# Substitutions in a nanobody against a Devosia acyl carrier protein

A histidine, set in a loop between a glycine and a valine, marked this site on an acyl carrier protein from Devosia. The binder was a 117-residue nanobody. All structures and outcomes here were computed rather than measured, with each effect judged from a model of the interface.

Target: MATPVLEAIKHIVGDTLGLGARSEKLTASTPLLGHVPELDSLAVVQLAMAIEREFDLTIPDEDFGGELFETVGSLVAYVEARTGAALSVTA

Starting nanobody: QVQLVESGGGLVQAGGSLRLSCAASGITSSGYLLAWYRQDPGKQRALVARISSDGNTNYDDSVKGRFTISRDNAKNTVHLQMNSLKPEDTAVYYCNALELKRIIDYWGQGTQVTVSS

Here is the predicted structure of the unmutated complex.
């Protein structure tokens, strides 16, 4: 069973990279940057913009690096932290 | 510092073959996504072929079956084997490296490929 954020991220990744039916095989552990040849610097920007649009987020430059795009799960964790962090009490 | 040096371009008859090479210094095999682009006069650079760190490839439809990208991790080189060349393959070909950590593109100087009929 997948979370709503995971399902949205899978959809965005699949559409942005043109994966078609392959998008159904994506999981949180699926490696992205450096492993999927469709994911170049342009595609990274396009993916970030689609995520910002879907989740009403702004990804600051300091967060925009290779670790963010390492796996499907790293994108999911980022979005959940940003939506969850708005609701969280400080540590 | 990252440097990319292309070689192997030149003039060739239609139907012939060329092998482009790009020597990359200052990179690691796992830290960079490598590609070949082409630029026609008056146009923007367009992807020809790309190869991931684990060897997965992506090709422009116009070159599938004729061109093969490969990387030699021991030498930090990327190659483009160009077979069955056509006059429309005439362009300047550029080596590209995408640094995965910082998401920064590096470009070579380009090498001219000219295919005469």
């Amino acid at each position: 069973m997948a979370t709503p954020v995971l399902e949205a991220i899978k959809h965005i990744v699949g559409d942005t990279l043109g994966l078609g039916a392959r998008s159904e095989k994506l999981t949180a552990s699926t490696p992205l940057l450096g492993h999927v040849p469709e994911l170049d610097s342009l595609a990274v920007v396009q993916l970030a913009m689609a995520i910002e649009r879907e989740f009403d987020l702004t990804i600051p430059d300091e967060d925009f690096g290779g670790e963010l795009f390492e796996t499907v799960g790293s994108l999911v964790a980022y979005v959940e932290a940003r939506t969850g962090a708005a609701l969280s009490v400080t540590a | 510092q990252v440097q990319l040096v292309e070689s192997g371009g030149g003039l060739v008859q239609a139907g012939g073959s060329l092998r482009l090479s790009c020597a990359a210094s200052g990179i690691t095999s796992s830290g960079y996504l490598l590609a070949w682009y082409r630029q026609d006069p008056g146009k923007q650079r367009a992807l020809v072929a790309r190869i991931s760190s684990d060897g997965n490839t992506n090709y422009d439809d116009s070159v599938k079956g004729r061109f093969t990208i490969s990387r030699d991790n021991a030498k930090n080189t990327v190659h483009l084997q160009m077979n069955s060349l056509k006059p429309e393959d005439t362009a300047v070909y550029y080596c590209n490296a995408l640094e995965l950590k910082r998401i920064i593109d590096y470009w070579g100087q380009g090498t001219q490929v000219t295919v005469s009929s």

Numbering runs sequentially along each chain, not by an antibody scheme. Each round altered the baseline, the best nanobody so far. Residues belong to the nanobody unless assigned to the target.

## Round 1

L33F and N56I were tried together. L33, in CDR1, grazed target P37, L39 and D40, while N56, in CDR2, hydrogen-bonded to the backbone of target H35 and lay against target P37. The pair was predicted to be damaging. No reliable pose emerged, and either substitution could have been responsible.

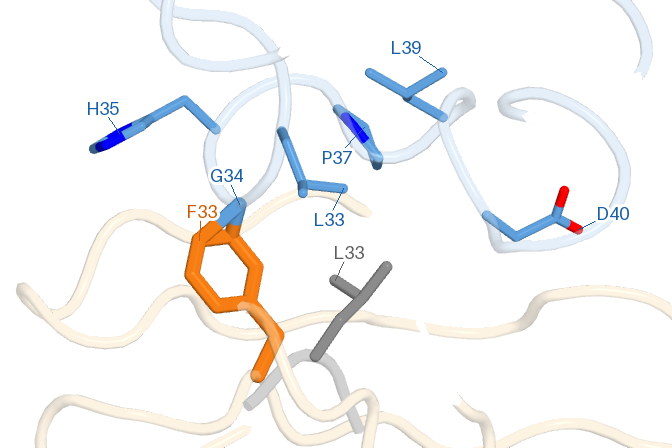
L33F near target P37, L39 and D40, with the old side chain gray, the new orange and target residues blue. Each close-up shows one of several predicted models, with close polar atoms joined by dashes; only those that persist from model to model count as bonds in the text.

## Round 2

Next came S53D and L98M. S53 in CDR2 hydrogen-bonded to the backbone of target G34, and L98 in CDR3 rested on target D40 and S41. The predicted effect was neutral, so the baseline stayed. D53 had no lasting contact and R50 lost its salt bridge to target D40. New packing, including M98 on target L33, may have compensated.

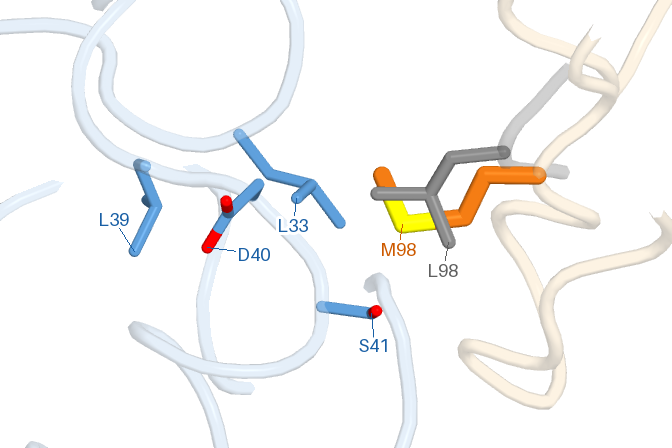
L98M beside target L33, D40 and S41.

## Round 3

S52T and L100V replaced a CDR2 serine touching target H35 and a CDR3 leucine touching target L33 and G34. They were predicted to be advantageous and entered the baseline. T52 reached target G34, H35 and P37, V100 kept target L33, and the nanobody's L33 now met target G34. Threonine's extra methyl group may have filled space along the loop, though neither substitution was tested alone.

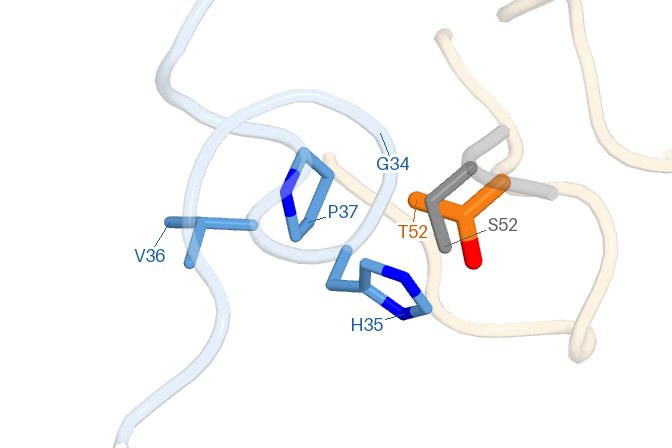
S52T with target G34, H35, V36 and P37.

## Round 4

D54N altered a CDR2 aspartate that only brushed target H35. The predicted effect was strongly negative, with no dependable pose. So light a contact hardly explains this, but asparagine is nearly the same shape, suggesting that the carboxylate mattered.

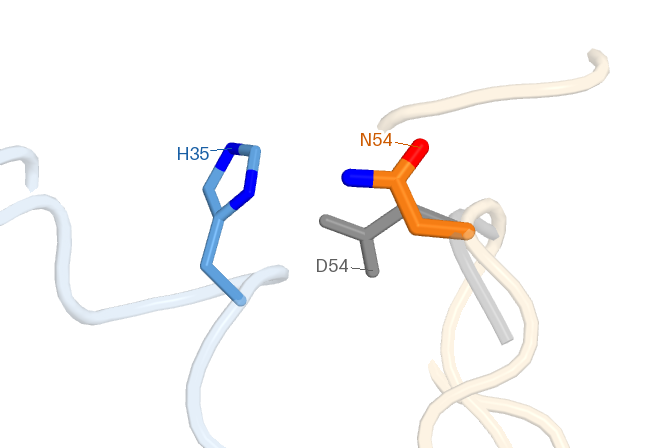
D54N near target H35, overlaid on the baseline pose.

## Round 5

D54L removed the same aspartate, while K101R replaced a CDR3 lysine sharing a backbone hydrogen bond with target G66. Together they were expected to hurt badly, and the model could not place the nanobody reliably. Losing D54 may have sufficed, leaving arginine's effect unknown.

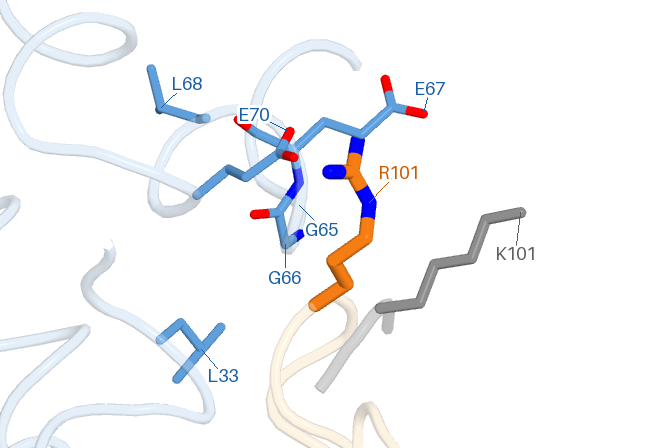
K101R near target G65, G66 and E67, overlaid on the baseline pose.

## Round 6

V100N put an amide where valine lay against target L33. This was predicted to be damaging. N100 still touched that leucine, but the nanobody's L33 lost target G34. A polar group probably made a poorer partner for a hydrocarbon side chain.

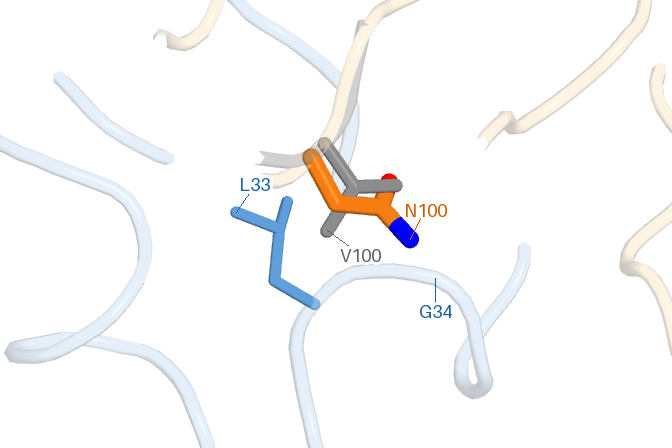
V100N beside target L33 and G34.

## Round 7

R50A, T52D and V100P came together. R50, in CDR2, gripped target P37 through packing and a backbone hydrogen bond, and formed a salt bridge with target D40. T52 touched target G34, H35 and P37, and V100 touched target L33. The predicted effect was severely negative, and the pose became uncertain. Removing a positive charge and adding a negative one near an acidic loop was one plausible cause.

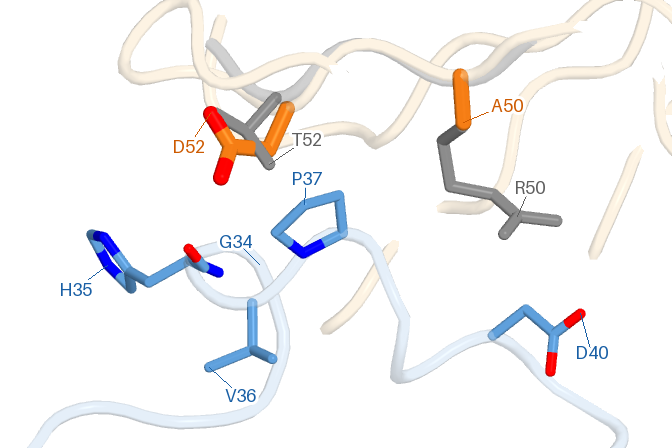
T52D and R50A near target H35, P37 and D40, overlaid on the baseline pose.

## Round 8

R50Y, K101N and I103T replaced the partners of target D40 and G66, plus a CDR3 isoleucine nestled among target L33, S41, V44, F64, G65, G66 and F69. The set was expected to hurt greatly. No trustworthy pose remained. A smaller, polar threonine presumably suited that greasy patch poorly, but the lost salt bridge was another suspect.

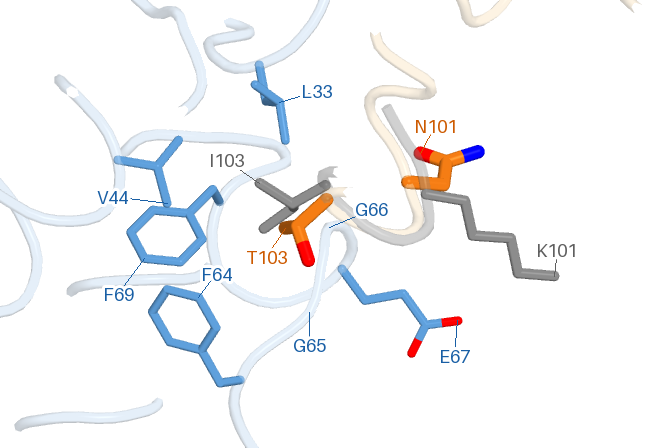
I103T and K101N near target V44, F64, G66 and F69, overlaid on the baseline pose.

## Round 9

R50H and N56H changed two residues lying against target P37, which also bonded to target D40 and H35, respectively. The combination was predicted to be highly damaging and gave no settled pose. Histidine, shorter than arginine and mostly uncharged, was unlikely to preserve the salt bridge.

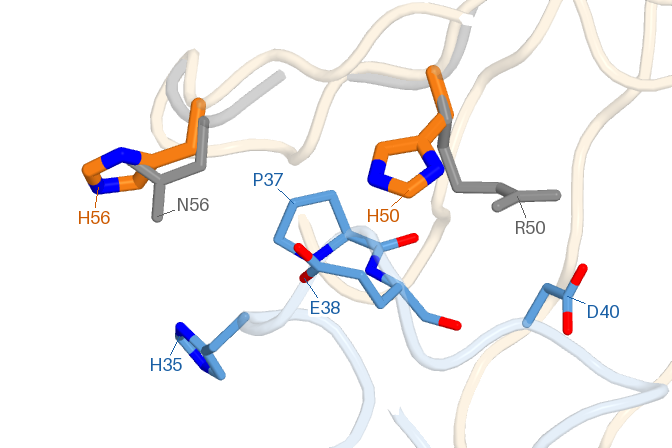
R50H and N56H near target H35, P37 and D40, overlaid on the baseline pose.

## Round 10

D54H and N56H altered two neighbors of target H35, and D105N altered a CDR3 aspartate hydrogen-bonded to target S41. A large negative effect was predicted, without a reliable pose. This fitted the earlier sensitivity of D54, although the other substitutions could have contributed.

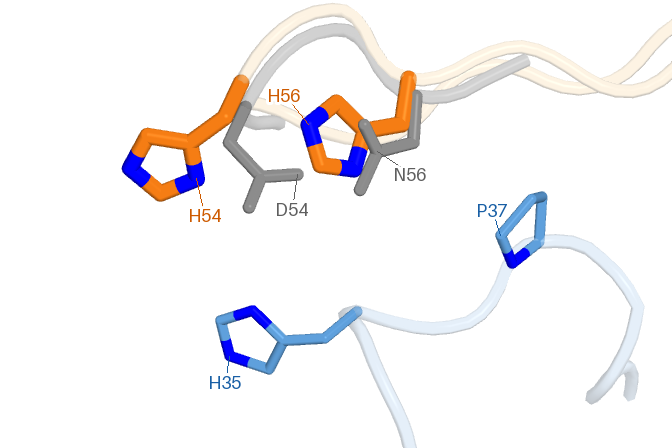
N56H and D54H near target H35 and P37, overlaid on the baseline pose.

## Round 11

L33F changed a leucine now resting on target G34, while T52S and V100L restored the original residues facing the target's histidine loop and L33. The trio was expected to hurt severely, and the pose was again unresolved. This sequence was simply the start plus L33F, so the ring was probably too bulky there.

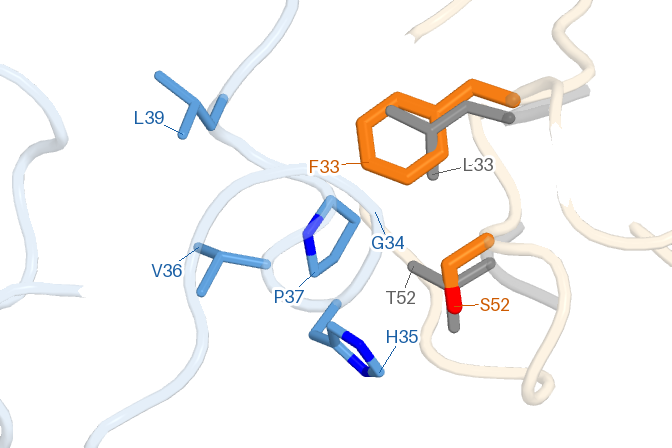
L33F and T52S near target G34, H35, P37 and L39.

## Round 12

L98M and D105E lengthened two residues touching target S41, with L98 also meeting target D40. They were predicted to be very damaging, leaving no credible pose. Since M98 had been tolerated in round 2, albeit in another background, suspicion fell on glutamate's extra length.

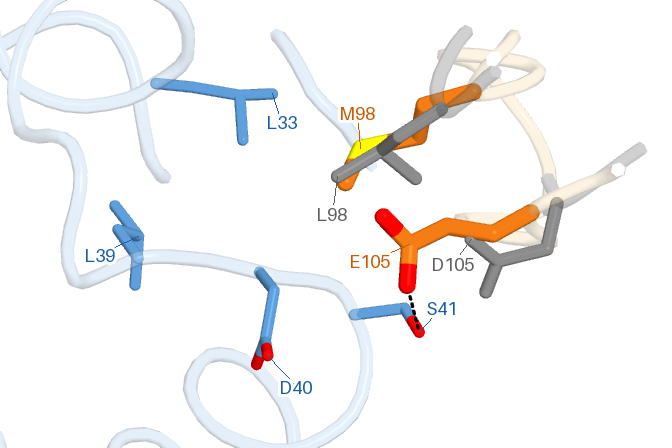
L98M and D105E beside target L33, D40 and S41.

## Round 13

S53T and L98P replaced a serine now just skimming target G34 and the leucine on target D40 and S41. The predicted effect was sharply negative. No pose was dependable, perhaps because proline distorted the base of CDR3, though threonine's part was not isolated.

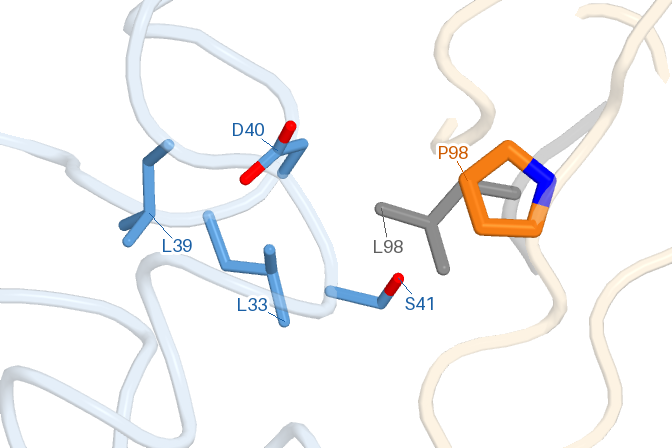
L98P near target D40 and S41, overlaid on the baseline pose.

## Round 14

L33V and D105P changed the residues touching target G34 and S41, respectively. This pair was expected to hurt considerably and yielded no firm pose. Proline could not have kept aspartate's side-chain hydrogen bond, one possible explanation.

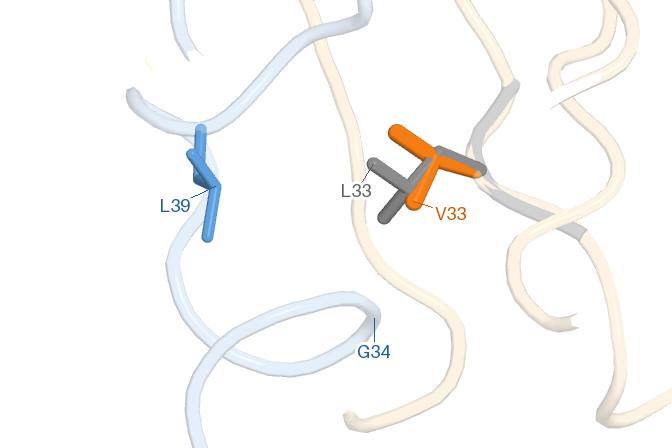
L33V near target G34 and L39, overlaid on the baseline pose.

## Round 15

S53I replaced the serine skimming target G34. It was predicted to be advantageous and joined the baseline. I53 lay against that glycine and shared a backbone hydrogen bond with it. T52 gained target V36 and D54 settled against target H35, although I103 lost target S41. Glycine leaves its backbone exposed, and isoleucine probably covered it and steadied CDR2.

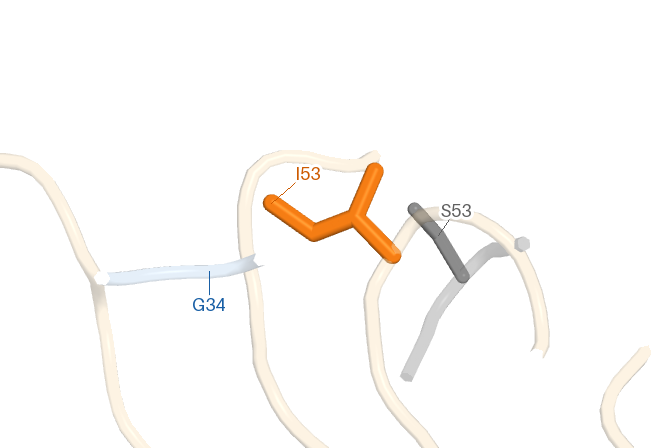
S53I beside target G34.

## Round 16

L33P, L34M and N56I were combined. L33 touched target G34, L34 had no lasting target contact, and N56 engaged target H35 and P37. The predicted effect was positive, and all three were carried forward. P33 kept target G34, M34 stayed out of contact, and I56 kept target P37 without the hydrogen bond to target H35. I53 gained that histidine, while L98 lost target S41. Nonpolar packing may have outweighed the lost bond, but no single substitution could be credited.

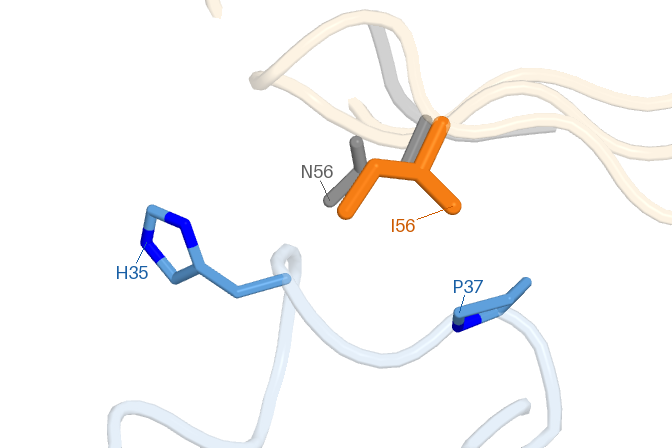
N56I beside target H35 and P37.

## Round 17

I53D replaced the isoleucine that hydrogen-bonded to target G34 and covered target G34 and H35. It was predicted to be highly damaging. D53 barely reached the glycine, T52 lost target V36, and D54 lost its packing on target H35. Aspartate had been tolerated in place of serine in round 2, so the cost probably lay in giving up isoleucine's packing.

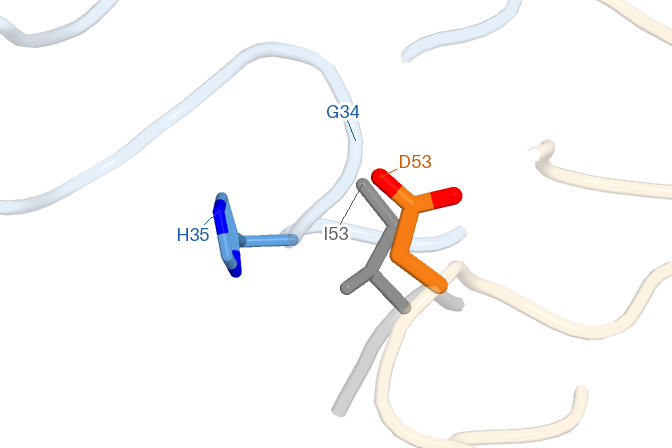
I53D beside target G34 and H35.

## Round 18

V100Y put an aromatic ring where valine touched target L33. The predicted effect was strongly negative. Y100 kept that contact and R50 even gained one with target E38, so the contacts did not explain the result. Tyrosine may have been too large.

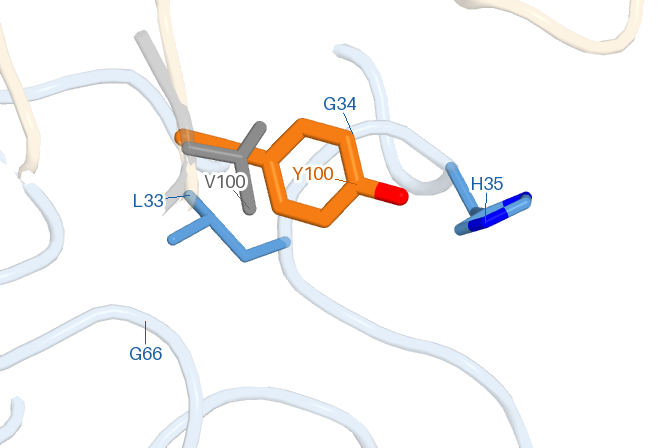
V100Y near target L33, G34, H35 and G66.

## What this target wants

The best design came from round 16 and carried L33P, L34M, S52T, S53I, N56I and L100V. Its modelled interface was confident, and its predicted improvement over the start was large.

Final nanobody: QVQLVESGGGLVQAGGSLRLSCAASGITSSGYPMAWYRQDPGKQRALVARITIDGITNYDDSVKGRFTISRDNAKNTVHLQMNSLKPEDTAVYYCNALEVKRIIDYWGQGTQVTVSS

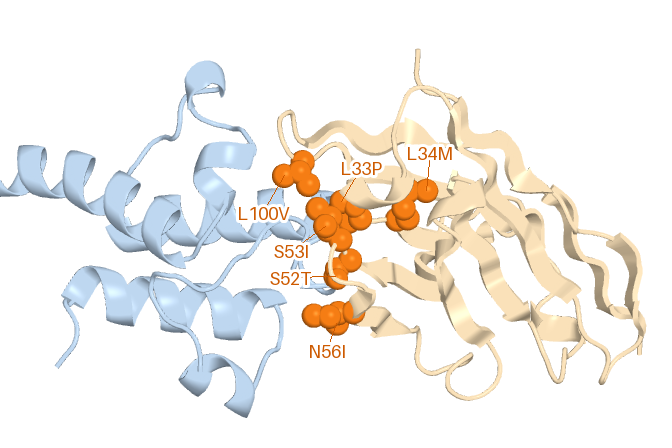
The final complex, with the target pale blue, the nanobody pale orange and side chains differing from the start as orange spheres.

The predictions favored close, largely nonpolar packing along the target's G34 to P37 loop, supplied by P33, T52, I53 and I56, with N58 also touching target P37. Of these, I53 had the clearest individual support. In CDR3 they favored a compact hydrophobic residue at position 100, against target L33, and the best design retained I103 among target L33, V44, F64 and F69.

Polar anchors completed the modelled interface: R50 with target D40 and P37, D54 with target H35, D105 with target S41, and the K101 backbone with target G66. Every variant replacing one of these or I103 fared much worse, although only D54 was changed alone.

The predictions argued against losing the carboxylate at 54, phenylalanine at 33, aspartate in place of I53, and asparagine or tyrosine at 100. Prolines in CDR3 also looked unfavorable, but were tested only alongside other substitutions.